Side-chain substitutions in a minibinder against a DNA transposition protein

The target was a DNA transposition protein from Rhodospirillaceae, possibly a single domain of it. Its site combined an extended segment near the N-terminus with a helical region near the C-terminus, offering both nonpolar and charged surfaces. The binder had 86 residues, arranged mainly in two helices.

Target sequence: MKARGDTRTLSLLDWEPPPVVHRFDSEQVRAASLRAQVSKAVALALRDCPRSREDIAEAMSLYLGEAVGAGTLDAYASESREDRVINVVRLAALIHATGDMRLLQMLAEPFGHMVVEARHREDIEEIIDLDRRAEVADYLDQLDQRIETRRRRRRGAR

Starting binder: NKKLKKLEKLLKKYEKKFKKAKKKYNKYLKEYNKYIKKGGKPSSRKAIILQLKMQYLRFKIRKLSKKIKIVLKKLEKEIEKEEKKQ

Predicted complex (target, then binder):
């Protein structure tokens, strides 16, 4: 014997809220492995950046204090170069050189995190506080309804 | 069965919270899309605040989904117990 609400509850769980953060389109980075997804993301960042690969590589080299060639970027962007996966230090340099925060968001998203600028910390805290306030207000409304129900019952019993 | 009634009440509580959070999320999404369509910048403070509100609600919804799944598993086990007794 199943409760009448079981089917409705399962249909609720079929819906997931879509992400609204600045991110790569899921279709553009769809791949069989995380390594391939990273390569596709690097390729998109290079394609969408107005800087040339040579300028990006130079900016990365200056940021790292070591030489990074434009051909190395091509290797990182290639799904077929399984031996040339970008490491985390060079990924940070690529983010610096391109300004493309979608690269960082790609790493954060599977863990349920959102990349935001630090200046929005107080805005986040206010949003949380306002939500908690709304929950308390809802509870107070519930108590008011319970009180009113009990008062009506007493008047009816007279 | 007392345990079944408690689990059903808890499930209805979480379902109500889920539906409320979903409604609020969709309201903010509509506001965000309207703002962008009118030429609002995704980097503007207004757009960022809406994104943060939606991301927070996304977190709440995922948490509620996990709680609902747990309660559903407990309900299923309790129903099986009752059927085996009969």
């Amino acid at each position: 014997m199943k409760a009448r609400g079981d089917t409705r509850t399962l249909s609720l769980l079929d819906w997931e809220p879509p992400p609204v953060v600045h991110r790569f389109d899921s279709e553009q980075v769809r791949a069989a492995s995380l390594r391939a997804q990273v390569s596709k993301a690097v390729a998109l960042a290079l394609r969408d950046c107005p800087r040339s690969r040579e300028d990006i590589a130079e900016a990365m080299s200056l940021y790292l204090g070591e030489a990074v060639g434009a051909g190395t970027l091509d290797a990182y962007a290639s799904e077929s170069r399984e031996d040339r996966v970008i490491n985390v230090v060079r990924l940070a340099a690529l983010i610096h050189a391109t300004g493309d925060m979608r690269l960082l968001q790609m790493l954060a998203e599977p863990f349920g995190h959102m990349v935001v600028e630090a200046r929005h910390r107080e805005d986040i805290e206010e949003i949380i506080d306002l939500d908690r306030r709304a929950e308390v207000a809802d509870y107070l409304d519930q108590l008011d309804q319970r009180i009113e129900t009990r008062r009506r019952r007493r008047r009816g019993a007279r | 069965n007392k345990k079944l009634k408690k689990l059903e009440k808890l499930l209805k509580k979480y379902e109500k919270k889920f539906k409320k959070a979903k409604k609020k999320y969709n309201k903010y999404l509509k506001e965000y899309n309207k703002y962008i369509k009118k030429g609002g910048k995704p980097s503007s403070r207004k757009a960022i605040i809406l994104q943060l509100k939606m991301q927070y609600l996304r977190f709440k919804i995922r948490k509620l989904s996990k709680k609902i799944k747990i309660v559903l598993k407990k309900l299923e086990k309790e129903i099986e117990k009752e059927e085996k007794k009969q």

All structures and effects on binding described here were computed, not measured. Each mutant was made from, and compared with, the best design up to that point, called the working design.

1. If K19R, K53I and I68F were made together, binding would probably be compromised. On the binder's first helix, Arg19 still touched target Leu12 but lay near the like charge of target Arg8. On the second, Ile53 merely preserved the contact with target Ile127, while Phe68 reached target Thr9 as well as Leu13. Binder Leu72 lost Thr9, so the added ring may only have traded one contact for another.

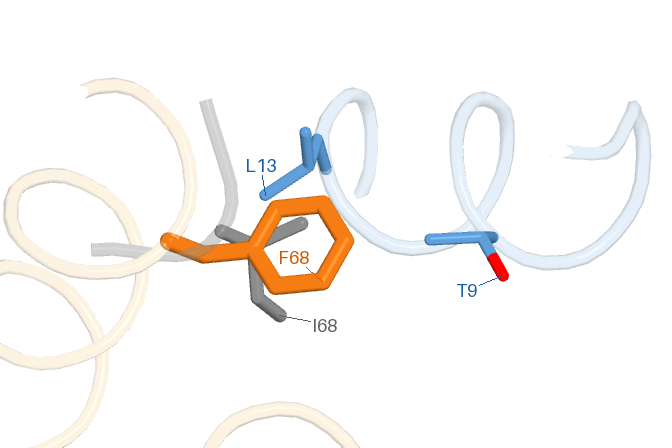
The I68F substitution beside target Thr9 and Leu13, with the old side chain gray, the new one orange and target residues blue. In every panel, a dashed line is a polar contact in that particular model; some don't hold up in repeat predictions, and the text doesn't count them.

2. The complex with the K53M, I68S, L72Y mutant was predicted to bind less tightly than the working design. On the second helix, Met53 and Ser68 retained their respective target partners, Ile127 and Leu13. Tyr72 exchanged target Thr9 for Leu10 and a hydrogen bond to the Asp6 backbone. Serine offers less nonpolar surface than isoleucine, but the contacts did not clearly explain the decline.

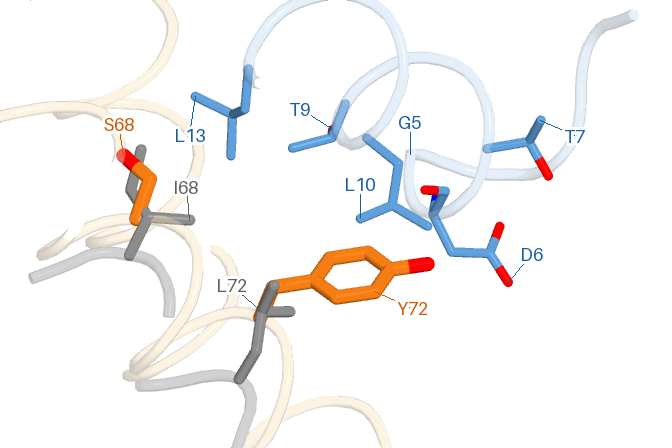
L72Y and I68S near target Asp6, Thr9, Leu10 and Leu13.

3. Two changes were made to the binder, L29F and K69N, and the predicted outcome was essentially no change. Leu29, on the first helix, had only grazed target Pro18 and Val20, whereas phenylalanine rested against both. The shorter Asn69 largely withdrew from target Leu13. The effects may have cancelled, or both may have been small, and neither change was retained.

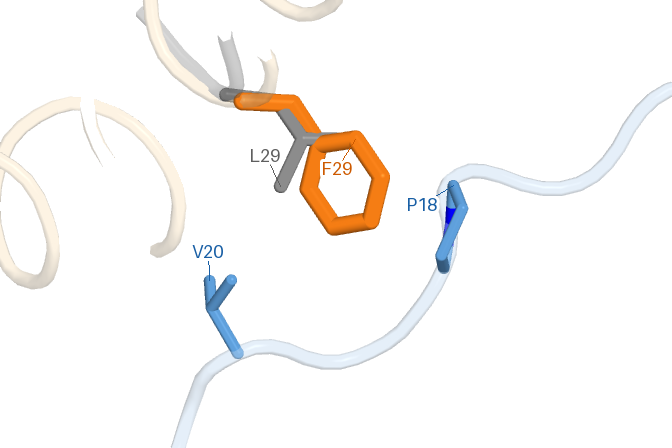
L29F beside target Pro18 and Val20.

4. The L29F, K53W and S65T substitutions enhanced predicted affinity. Lys53 had contacted only target Ile127, but the broad indole of tryptophan also covered Leu130 and Asp131. Binder Phe29 met target Pro18, and Thr65, with its added methyl group, made fuller contact with target Leu13. Wider coverage of the target helix was a plausible cause, although no substitution was tested alone. All three entered the working design.

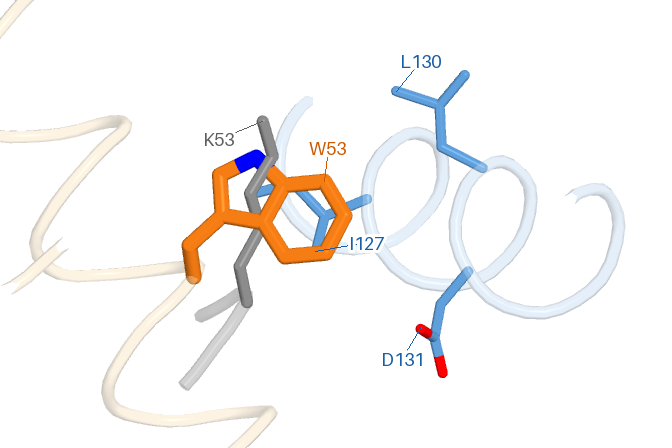
K53W against target Ile127, Leu130 and Asp131.

5. For K22R, K24L and R58K, predicted binding went down. Binder Arg22 stayed against target Trp15, but the uncharged Leu24 forfeited the first helix's salt bridge to target Asp131. On the second helix, Lys58 gave up arginine's hydrogen bonds to target Ser26 and the Pro17 backbone, gaining a salt bridge to Glu109. The lost polar contacts may have outweighed the new one.

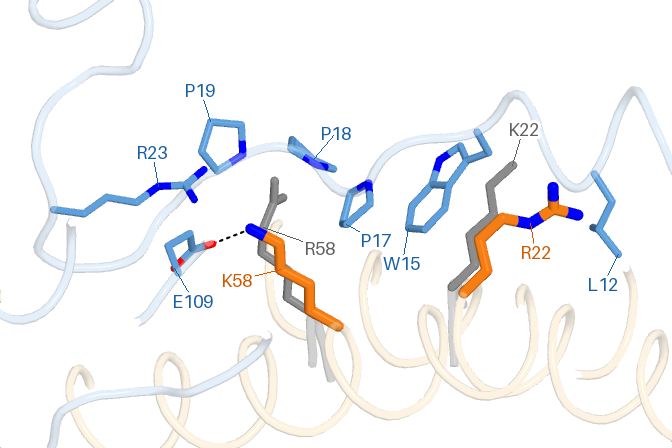
R58K and K22R among target Trp15, Pro17, Arg23 and Glu109.

6. With K20Y and I49H, binding would probably be weakened. Tyr20 could not maintain lysine's salt bridge to target Asp138, although binder Lys16 picked up that partner. On the second helix, His49 contacted target Ile127 where isoleucine had met Asp123, and binder Leu52 lost target Val116 and Ile127. Histidine may therefore have disturbed nearby nonpolar packing.

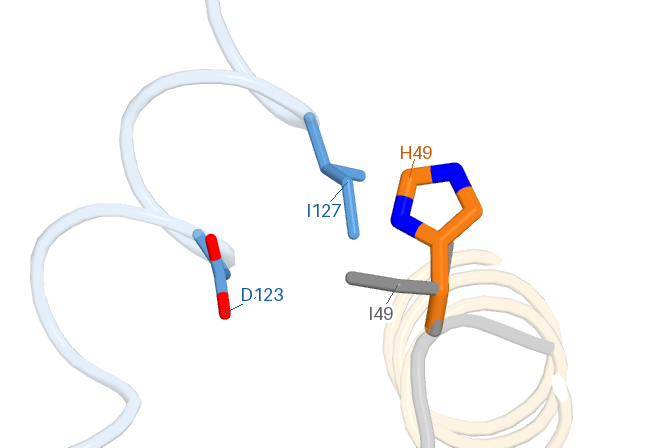
I49H beside target Asp123 and Ile127.

7. The F18L, R62Y mutant was predicted to form a tighter complex than the working design. Binder Arg62 had paired with target Glu109 but lay near the positive Arg23. Neutral tyrosine avoided that repulsion, lay against target Pro110 and Gly112, and hydrogen-bonded to the Pro110 backbone. Leu18 relinquished phenylalanine's contacts with target Leu12 and Trp15. The binder also shifted, with the early part of its first helix leaving target Thr9 and Leu12, and its Gln51 and Leu52 meeting target Val20. The gain may have reflected this reseating as a whole. Both substitutions were carried forward.

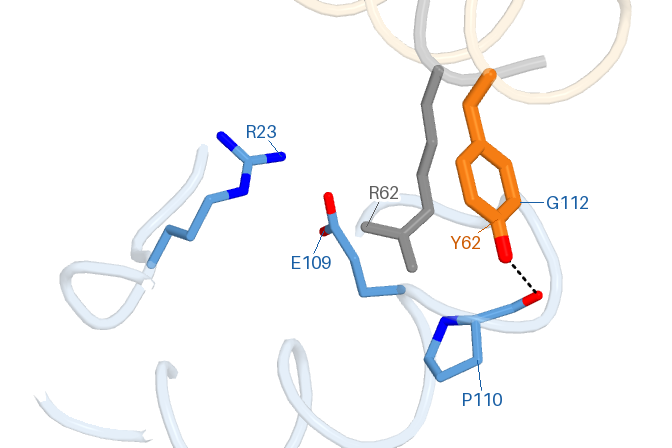
R62Y among target Arg23, Glu109, Pro110 and Gly112.

8. The binder next received S43W, L52F and K60R, and the outcome was a steep decline in predicted binding. No reliable placement emerged, so only the old contacts offered clues. Ser43, in the binder's loop, had touched target Pro17, and Lys60 had paired with target Asp131 and Glu135. Leu52 had sat among target Val20, His120, Ile124 and Ile127, where a rigid aromatic ring might not have fitted.

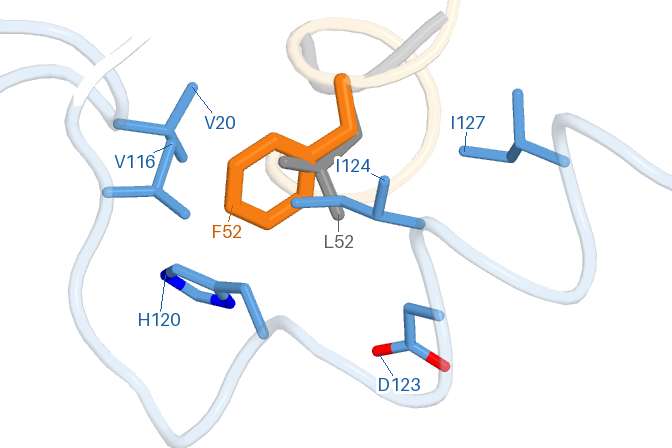
L52F, overlaid on the working design's pose, among target Val20, His120, Ile124 and Ile127.

9. The K20M, L52A and K63I substitutions sharply reduced predicted affinity. Again the binder could not be placed with confidence. Met20 lacked the charge to pair with target Asp138, and Ile63 replaced a lysine that had touched target Gly112. Ala52 was probably too small to fill leucine's place. Together with the previous mutant, this suggested a narrow size requirement there, though the accompanying changes left room for doubt.

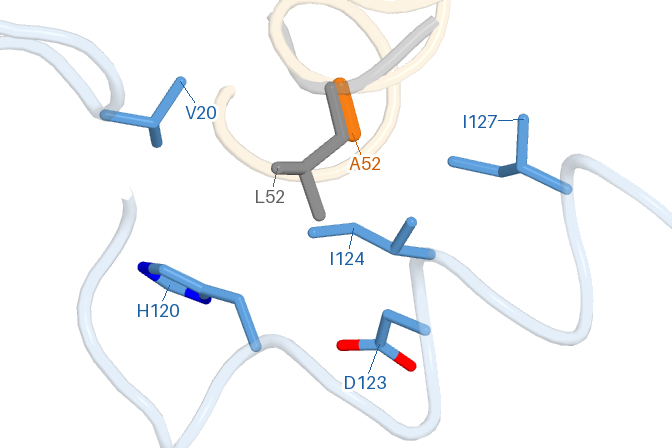
L52A, overlaid on the working design's pose, near target Val20, His120, Ile124 and Ile127.

10. For Y56R, F59Y and K63R, all on the second helix, predicted binding fell steeply. Tyr56 had lain against target Ile127, Ile128 and Asp131, hydrogen-bonding to the last. Arginine formed a salt bridge to Asp131 but lost Ile127. Phe59 had covered target Glu109, Gly112, His113 and Met114, whereas neither Tyr59 nor Arg63 held a stable contact. The added hydroxyl may have been hard to bury, but the binder adopted a different pose, obscuring the individual effects.

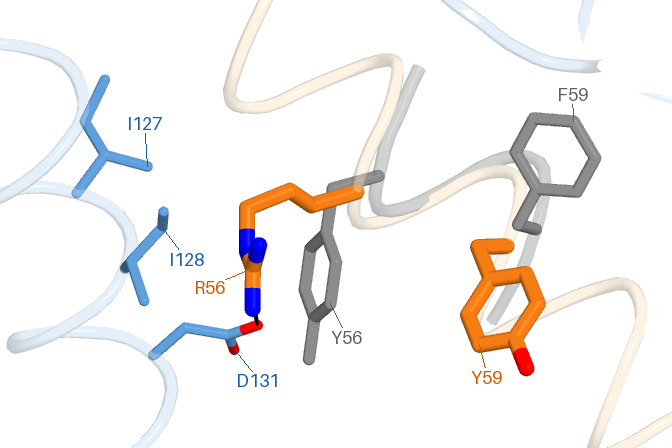
Y56R and F59Y, with the old binder overlaid on the new pose, near target Ile127, Ile128 and Asp131.

11. If L52V and F59I were introduced, binding would probably be severely impaired. Binder Val52 retained target Val20, Ile124 and Ile127 but no longer reached His120. Ile59 kept target Gly112, His113 and Met114 but lost Glu109. The binder shifted and shed further contacts, including that of its Gln51 with target Val20. Since both replacements were hydrophobic, size and shape appeared to matter at one or both positions.

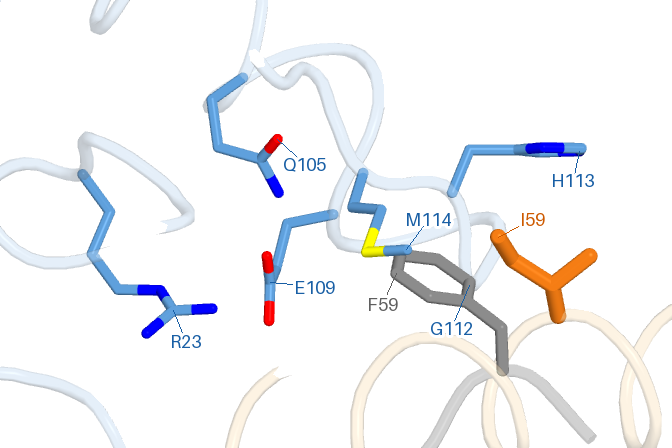
F59I near target Glu109, Gly112, His113 and Met114.

12. The complex with the Q51F, K60W, K63R mutant was predicted to be far weaker than that of the working design. Its arrangement was too uncertain to assign new contacts. Phenylalanine could not reproduce the hydrogen bond from binder Gln51 to the target Val20 backbone, nor could tryptophan replace the salt bridges from Lys60 to target Asp131 and Glu135. Either loss, or the change beside target Gly112 at binder position 63, could have contributed.

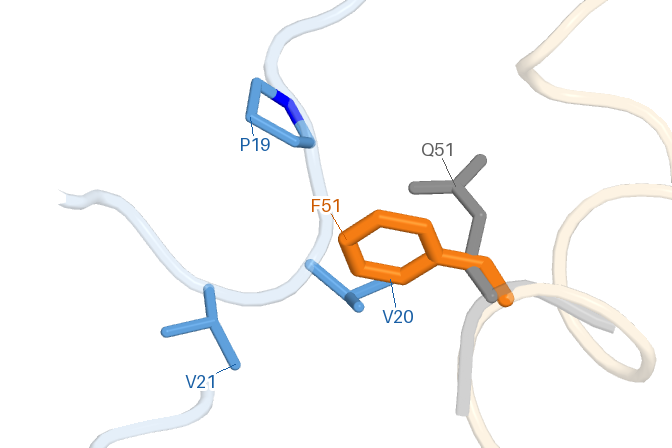
Q51F, overlaid on the working design's pose, beside target Pro19, Val20 and Val21.

13. Three changes were made, K16E, S43N and R58K, with no appreciable effect on predicted binding. Binder Lys16 had scarcely reached target Gln142 and Ser43 had touched target Pro17, while their replacements made no lasting contact. Lys58 lost arginine's salt bridge to target Glu109 and remained near the like charge of Arg23. These contacts seemed dispensable in this pose, and the working design was unchanged.

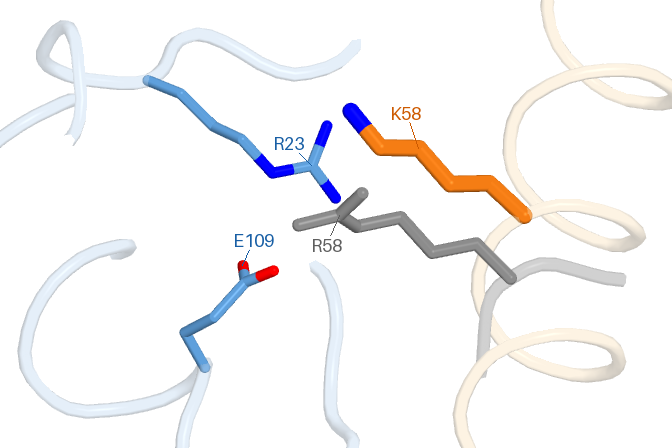
R58K near target Arg23 and Glu109.

14. The R58Y, Y62R and L72E substitutions raised predicted affinity. Binder Tyr58 hydrogen-bonded to target Glu109 without placing a positive charge beside Arg23. The restored Arg62 gave up tyrosine's contacts with target Pro110 and Gly112 but engaged Glu109 through both a salt bridge and a backbone hydrogen bond. Position 72 had no persistent target contact before or after. Arginine's return suggested that its value depended on its neighbors and the pose. All three substitutions were kept.

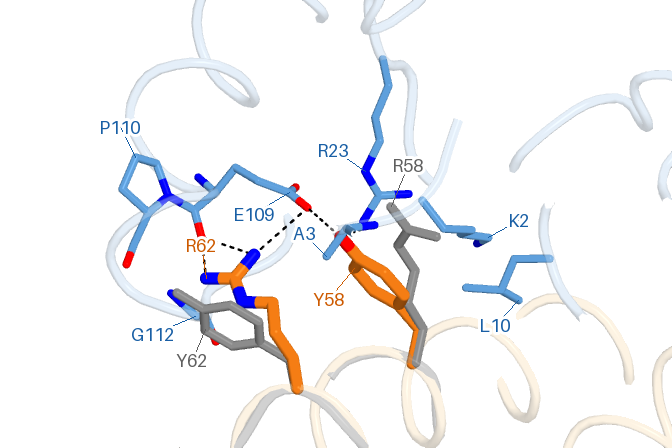
Y62R and R58Y, with the old binder overlaid on the new pose, near target Arg23, Glu109, Pro110 and Gly112.

15. For Y32L, Y58W and K60N, predicted binding dropped. Leu32, on the first helix, preserved the contact with target Pro17. Trp58 lay against target Arg23 and Glu109 but lacked tyrosine's hydrogen bond, and binder Arg62 lost its bond to the Glu109 backbone. The short, neutral Asn60 surrendered the salt bridges to target Asp131 and Glu135. Extra aromatic surface apparently did not make up for these losses.

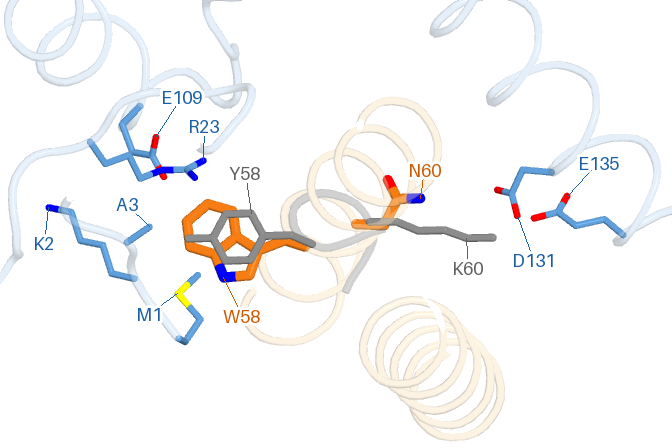
Y58W and K60N with target Arg23, Glu109, Asp131 and Glu135.

16. Were K24N, I49R and W53K made, binding would probably suffer. Binder Arg49 gained salt bridges to target Asp123 and Glu126, but Asn24 lost the one to Asp131. Lys53 touched only target Ile127, abandoning Leu130 and Asp131. The result was consistent with the earlier inference that tryptophan's breadth was useful.

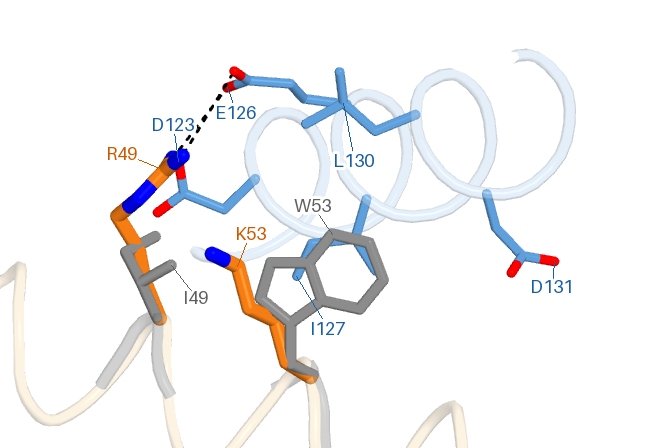
I49R and W53K beside target Asp123, Glu126, Ile127, Leu130 and Asp131.

The best design was mutant 14, which was predicted to bind far better than the starting binder, with a confidently modelled interface. It carried F18L, L29F, K53W, R58Y, S65T and L72E, position 62 having returned to arginine.

Final binder: NKKLKKLEKLLKKYEKKLKKAKKKYNKYFKEYNKYIKKGGKPSSRKAIILQLWMQYLYFKIRKLTKKIKIVEKKLEKEIEKEEKKQ

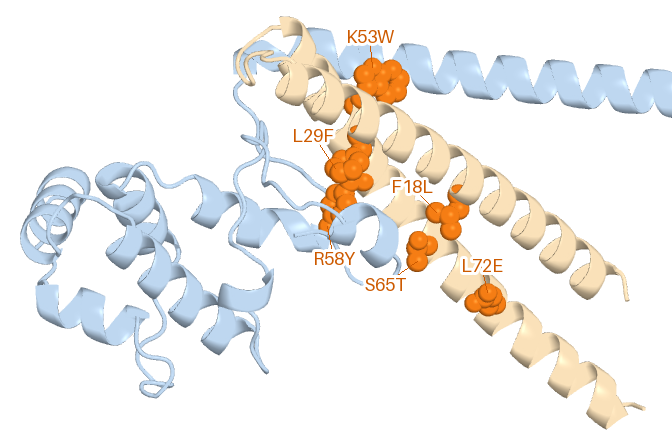
The final complex, with the target pale blue, the binder pale orange and side chains that differ from the start as orange spheres.

The predictions favored an interface carried by the binder's second helix, although the combined substitutions left individual contributions uncertain. Its core called for a medium-sized aliphatic Leu52 among target Val20, His120 and Ile124, a broad Trp53 over Ile127, Leu130 and Asp131, an aromatic Tyr56 against Ile127 and Ile128, and a nonpolar ring, Phe59, on Gly112 through Met114. Around this core, the preferred polar partners were Gln51 for the target Val20 backbone, Tyr58 with Arg62 for target Glu109, and lysines at 20, 24 and 60 for target Asp138, Asp131 and Glu135. The predictions argued against resizing Leu52, replacing the aromatic core residues or neutralizing those lysines, and more tentatively against altering Ile49 or Lys63. They did not favor adding a salt bridge or a larger ring at the expense of established contacts.